The target is a type II toxin-antitoxin system RelE/ParE family toxin from bacteria.

Target sequence: MKIRILESAIEDLKRGYEFYEKLSKGLGGYFIDTLFSDIDSLQLYGGIHQRQFGYHRMLSKRFPFAIYYKVHEDTVIVYAILDCRQNPNKIQKRLNF

Starting nanobody, numbered sequentially along the chain: DVQLVESGGGLVQAGGSLRLSCAASGFSILLYAMYWGRQAPGKGREWVSGINARGNKTAYASSVKGRFTISRDNAKNTLYLQMNNLKPEDTALYYCARSLDLGIVEDVNEFDHWGQGTQVTVSS

Modelled complex:
């Protein structure tokens, strides 16, 4: 499967990078490496994850983040990469707009 | 705004080497797959090379494999193309580009931004 990441989800990754890098030098890089590895797994596992708000939801292996995606033909489209600890209503609003 | 500025082109004899640089501004290359393409006079755009965001996967057109090396320096927000053993058929305007795909795409029509390019001329 081909994987495309929408610019809005790339901005989510940038915000996560900045948050973790401020906590500890190098942690932002580790966050990005982990999230890219999680997303890369969708080449094999795209479409198997439970849905929330109309999107498939995959949890990161090491960070409290969820990857929201849809499958269109042979393409995984990543719409958002969001902190699991935030208000579910904010997550739903992000995914509907 | 997104900007890609290439440099390092010039006139070189066949068998020579050049190193091209691409300075990015308005975005961080850390988050994107990056590419080099080229356009010879009177010809369409040709895909040359790509590197994924992490820099651990690269791809090359068959015409340049073994001679060209793509690399990235995320701290400097800069993409590079080392070109060795240059041939007259390598003469072209070389441009860098990005795509929104996680992996490397091998199609210039998938790029969402590209620079104006730097001229490379290889004399025989």

All structures and binding effects described here are computed predictions, and none has been measured in an experiment.

## Variant 1: G103->R

The starting nanobody is our first reference, the design a variant has to beat. G103->R puts a long, charged side chain on a CDR3 glycine that only grazes the target's I3. Predicted binding is sharply reduced, and no reliable bound pose emerges. There may be no room for arginine here, or the loop may need the flexibility of glycine.

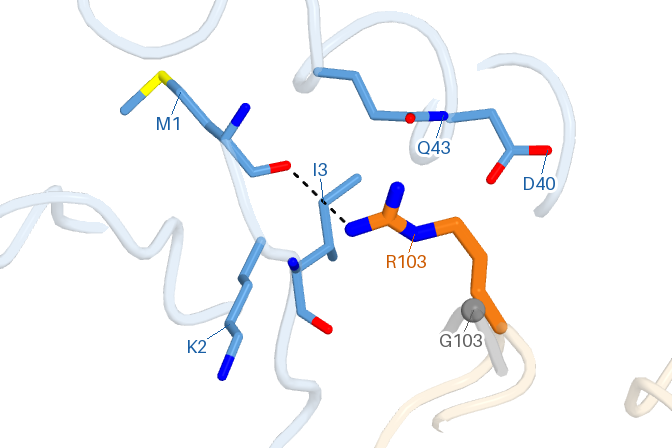
G103->R near target M1, K2, I3, D40 and Q43, with the old residue in gray, the new one in orange and the target's residues in blue. The close-ups each come from a single predicted structure, whose polar contacts are dashed; the description keeps to bonds found in a majority of the models.

## Variant 2: R54->S

In CDR2, R54 rests against F36 on a target helix. Shortening it with R54->S is predicted to destabilize the complex severely, and the nanobody can no longer be placed with confidence. Arginine's long hydrocarbon stem can cover an aromatic ring, which serine is probably too small to do.

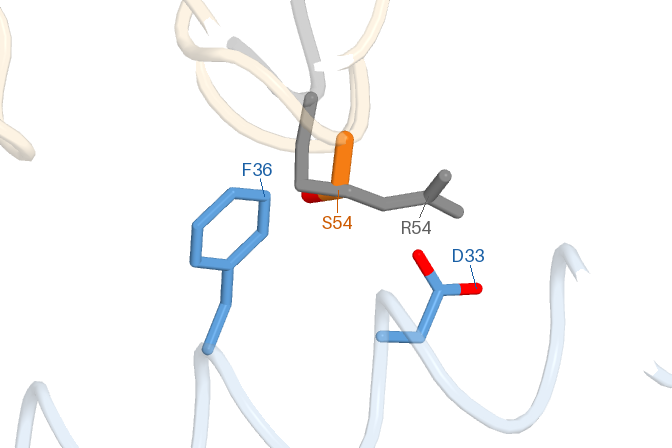
R54->S beside target D33 and F36.

## Variant 3: R54->Y

R54->Y offers the target's F36 an aromatic neighbor in place of the same arginine. This variant is far inferior by the score, with no dependable pose, so R54 stays. Bulk alone seems insufficient: the position may need arginine's flexible reach, its positive charge or both.

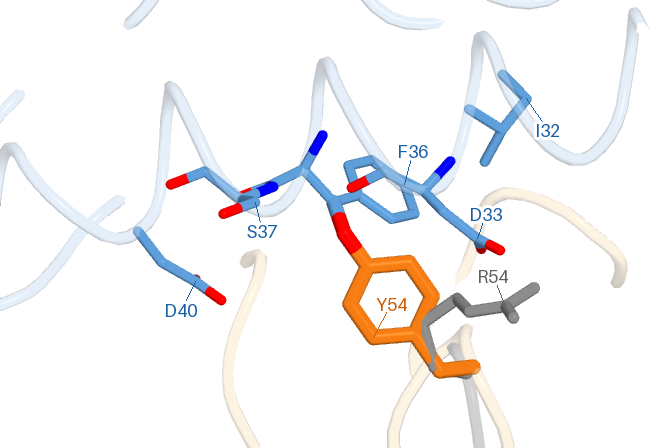
R54->Y with target I32, D33, F36, S37 and D40.

## Variant 4: L30->I

L30 in CDR1 lies against the target's Y17, and L30->I swaps it for its isomer. Predicted binding is greatly reduced. The pose is too uncertain to read contacts from, but isoleucine branches closer to the backbone than leucine does, and that shape may fit poorly beside Y17.

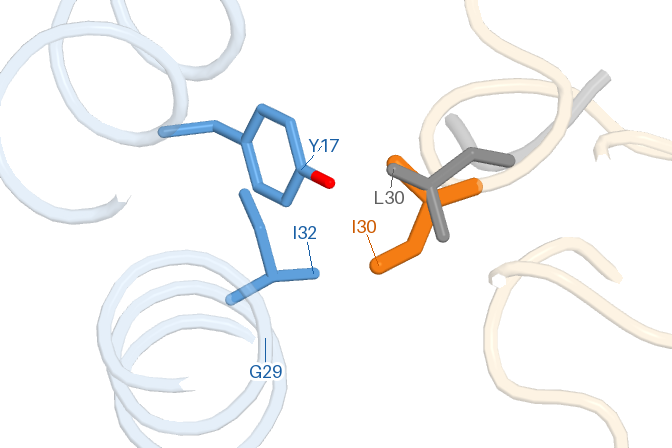
L30->I near target Y17, G29 and I32.

## Variant 5: L31->Q

Next along CDR1, L31 nestles among the target's I10, K14 and I32. The mutation L31->Q is predicted to destabilize the complex badly, leaving no convincing bound arrangement. A likely reason is that a polar amide gives up its hydrogen bonds to water and gets little back between two isoleucines.

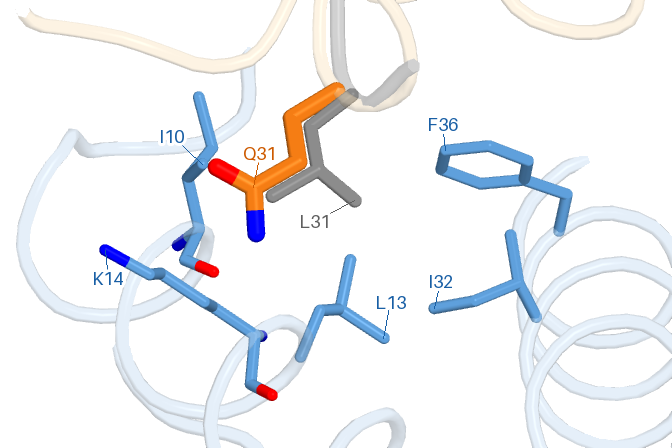
L31->Q, laid onto the reference pose, among target I10, L13, K14, I32 and F36.

## Variant 6: L30->M

L30->M replaces the leucine touching target Y17 with a longer, unbranched side chain. Predicted binding is improved, and this variant becomes the reference. M30 keeps the contact with Y17 and also reaches the target's I32. Methionine's length and flexibility probably let it span a surface that the stiffer isoleucine cannot follow.

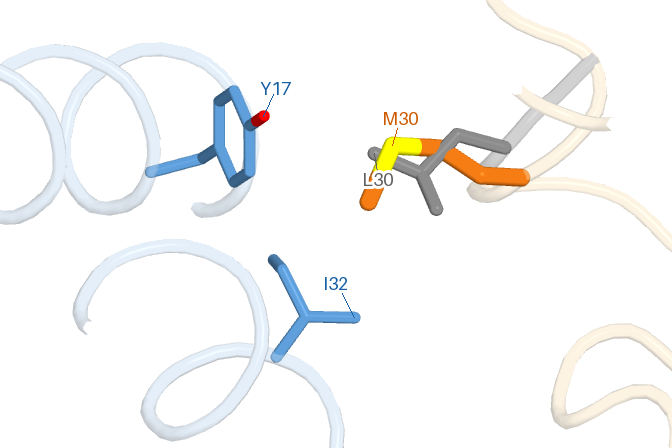
L30->M with target Y17 and I32.

## Variant 7: S28->L

S28 in CDR1 has no consistent contact with the target, and S28->L makes it larger and hydrophobic. The result is superior by the score, so L28 joins M30 in the reference. The leucine settles against the target's Y17, apparently extending the nonpolar patch that CDR1 already covers.

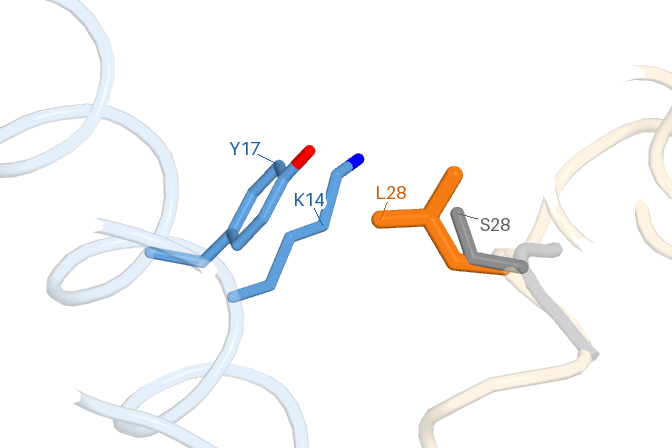
S28->L beside target K14 and Y17.

## Variant 8: A53->I

A53->I enlarges a CDR2 alanine that touches the target's F36. Predicted binding is reduced, and the mutation is dropped. I53 still meets F36, and the nanobody's L31 now does too, but R54 loses its contact with target S37, and L102 in CDR3 loses target I5. Branching so near the backbone may crowd this spot and nudge the surrounding side chains out of place.

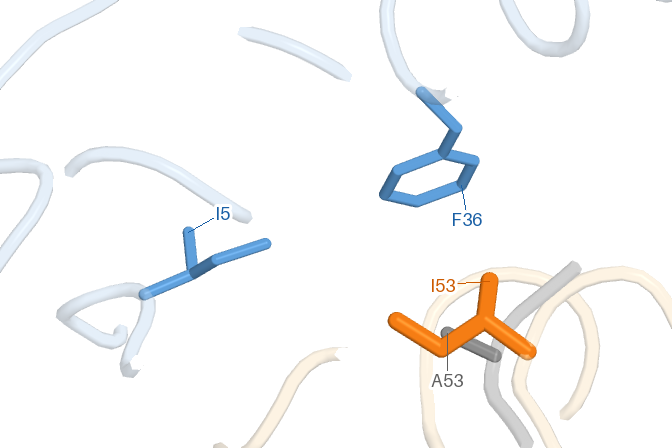
A53->I with target I5 and F36.

## Variant 9: L31->H

L31->H puts an imidazole ring where leucine contacts the target's I10, K14 and I32. By the score, this is far inferior to the reference, and it yields no trustworthy pose. Histidine, like glutamine, is more polar than leucine, which supports the idea that this site prefers an aliphatic side chain.

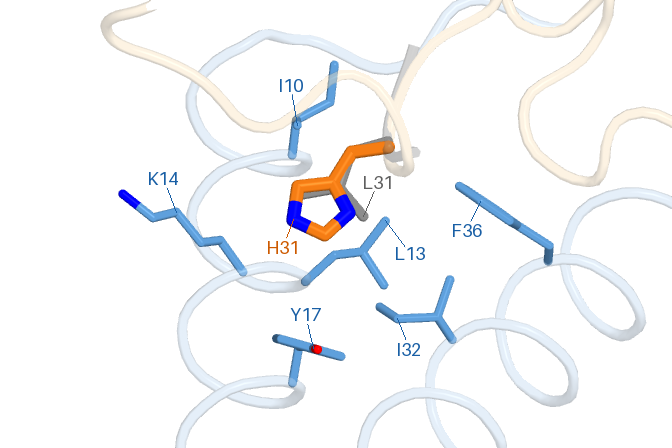
L31->H, laid onto the reference pose, among target I10, L13, K14, Y17, I32 and F36.

## Variant 10: L28->W

The nanobody's L28 leans on target Y17, and L28->W gives it a much broader, aromatic surface. Predicted binding is essentially unchanged, so the reference keeps leucine. Tryptophan touches the target's K14 and E18 as well as Y17. Perhaps brushing these charged, flexible side chains adds little once Y17 is covered.

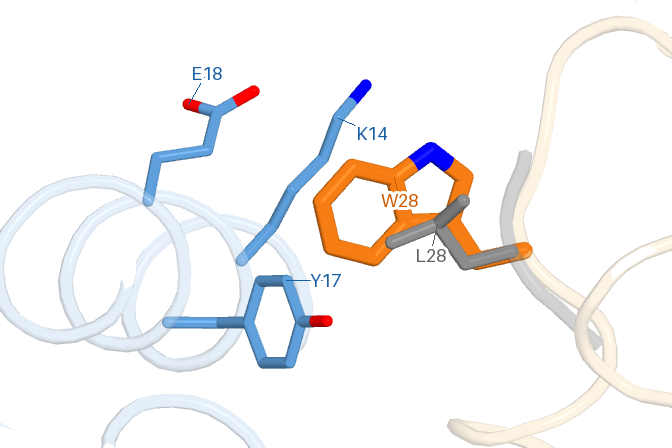
L28->W with target K14, Y17 and E18.

## Variant 11: E110->K

E110 in CDR3 forms salt bridges with K2 and R4 on the target's N-terminal strand. Reversing its charge with E110->K is predicted to destabilize the complex strongly. K110 finds no lasting partner, and the nanobody's L100 loses its backbone hydrogen bond to target I5, although L31 picks up target L13 and F36. Repulsion from K2 and R4 plausibly disturbs the pairing between CDR3 and the strand.

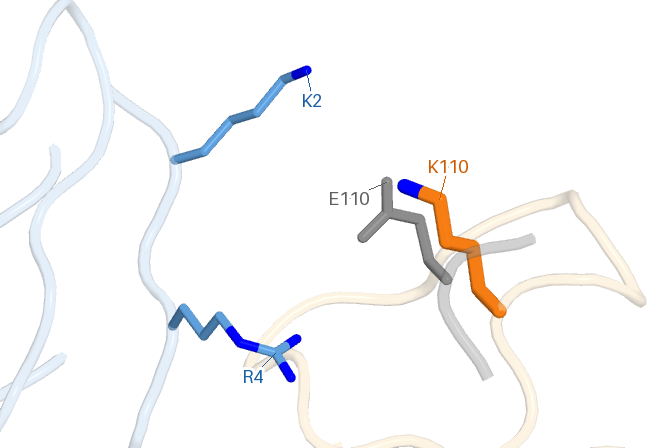
E110->K near target K2 and R4.

## Variant 12: L31->P

With L31->P, proline takes over the CDR1 position facing target I10, K14 and I32. Predicted binding is again drastically reduced, and the binding mode is left uncertain. Proline is nonpolar, but it is short and restricts the backbone, so leucine's reach and shape probably matter along with its hydrophobicity.

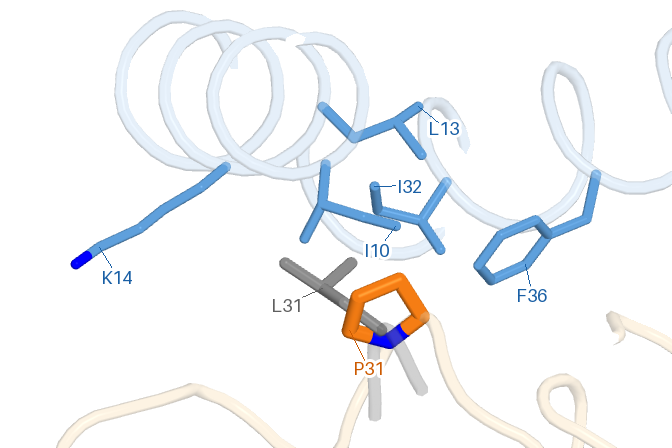
L31->P among target I10, L13, K14, I32 and F36.

## Variant 13: E110->D

E110->D keeps the negative charge but shortens the side chain that bridges to target K2 and R4. The variant is about level by the score, and the reference stands. D110 only skims K2, while over in CDR1, L28 gains a contact with target K14. The salt bridges disappear at little apparent cost, suggesting that they contribute little.

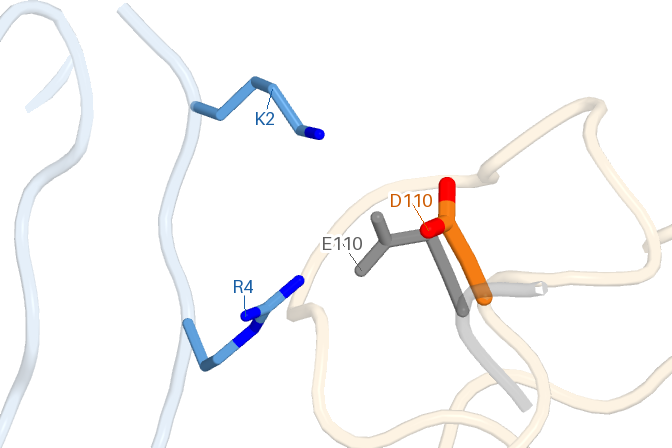
E110->D near target K2 and R4.

## Variant 14: A53->Y

A53->Y replaces the small CDR2 contact on target F36 with a large aromatic one. Predicted binding is about the same, and alanine stays. Y53 lies against the target's I32 and F36 and hydrogen bonds to D33, but the neighboring R54 loses target F36, S37 and a salt bridge to D40. The gains and losses seem to cancel. Since tyrosine is tolerated, isoleucine's trouble here is more likely shape than size.

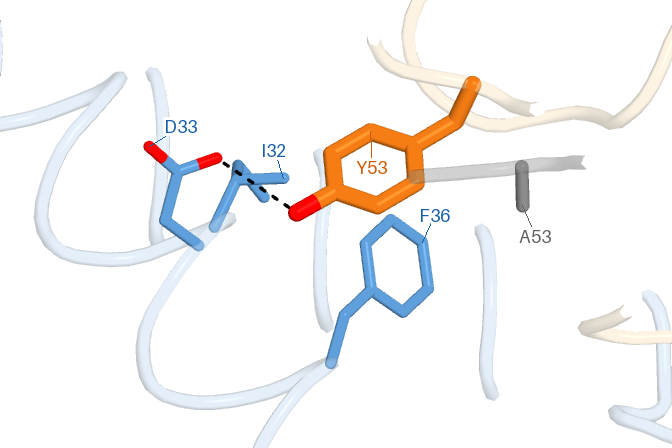
A53->Y with target I32, D33 and F36.

## Variant 15: E110->L

E110->L removes the charge that pairs with target K2 and R4 altogether. The mutation is predicted neither to stabilize nor to destabilize the complex appreciably, and it is not carried forward. L110 makes only a glancing contact with R4. With both aspartate and leucine tolerated, the penalty for lysine probably comes from adding a positive charge rather than from losing the salt bridges.

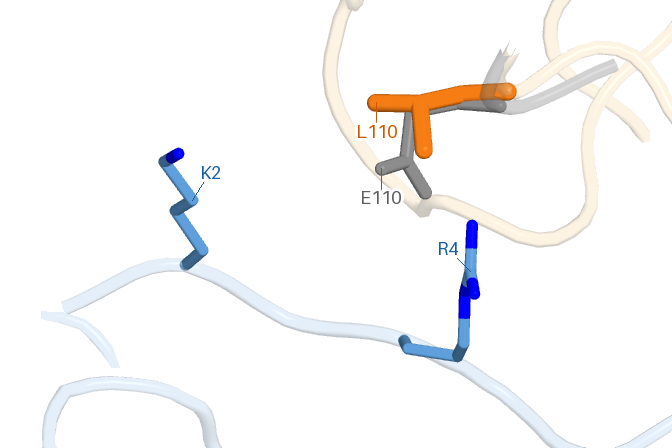
E110->L near target K2 and R4.

## Variant 16: D101->Y

In the reference, D101 in CDR3 makes a salt bridge with the target's R4. Exchanging it for an aromatic residue, D101->Y, is predicted to stabilize the complex, and the variant becomes the new reference. Y101 lies against target K2 and R4, while the nanobody's E110 also gives up its salt bridge to R4. A ring resting on these long, basic side chains may be worth more than ion pairs that compete with water.

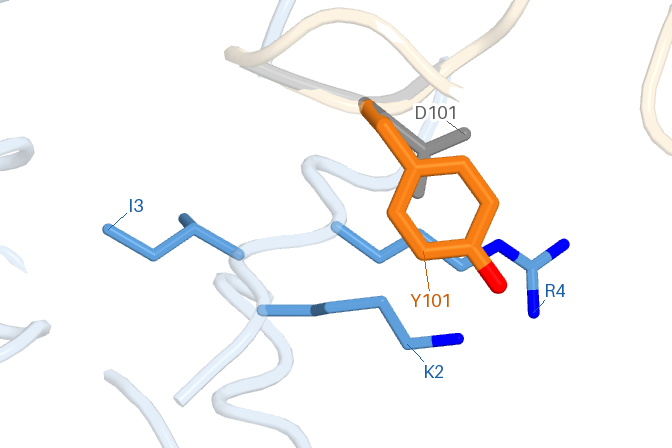
D101->Y with target K2, I3 and R4.

## What this target wants from a binder

The best design combines S28->L, L30->M and D101->Y. It is far superior to the starting nanobody by the score, and its interface is predicted with confidence.

Final sequence: DVQLVESGGGLVQAGGSLRLSCAASGFLIMLYAMYWGRQAPGKGREWVSGINARGNKTAYASSVKGRFTISRDNAKNTLYLQMNNLKPEDTALYYCARSLYLGIVEDVNEFDHWGQGTQVTVSS

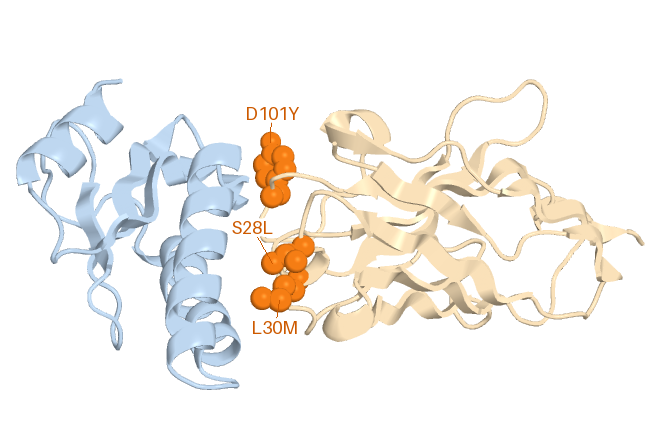
The final complex, with the target in pale blue, the nanobody in pale orange and the side chains changed by S28->L, L30->M and D101->Y as orange spheres.

On the target's helices, the predictions favor a hydrophobic CDR1. That means leucine at 31 against target I10, K14 and I32, a flexible methionine at 30 spanning target Y17 and I32, and a sizable nonpolar residue at 28, where leucine is enough. In CDR2 they favor arginine at 54, covering target F36 and pairing with D40, beside an alanine at 53 that tyrosine matches but does not beat.

Along the target's strand, the modelled CDR3 makes backbone hydrogen bonds from L100 and L102 to target I5 and I3, and L102 also reaches target F36 and I39. Elsewhere, Y32 touches target I10 and R98 pairs with target E7. None of these four nanobody positions is varied, so their importance rests on the structure alone. Facing target K2 and R4, the predictions prefer tyrosine to aspartate at 101, while 110 accepts either acidic residue or leucine.

The changes they disfavor are isoleucine at 30 or 53, polar residues or proline at 31, serine or tyrosine at 54, arginine in place of G103, and a positive charge at 110.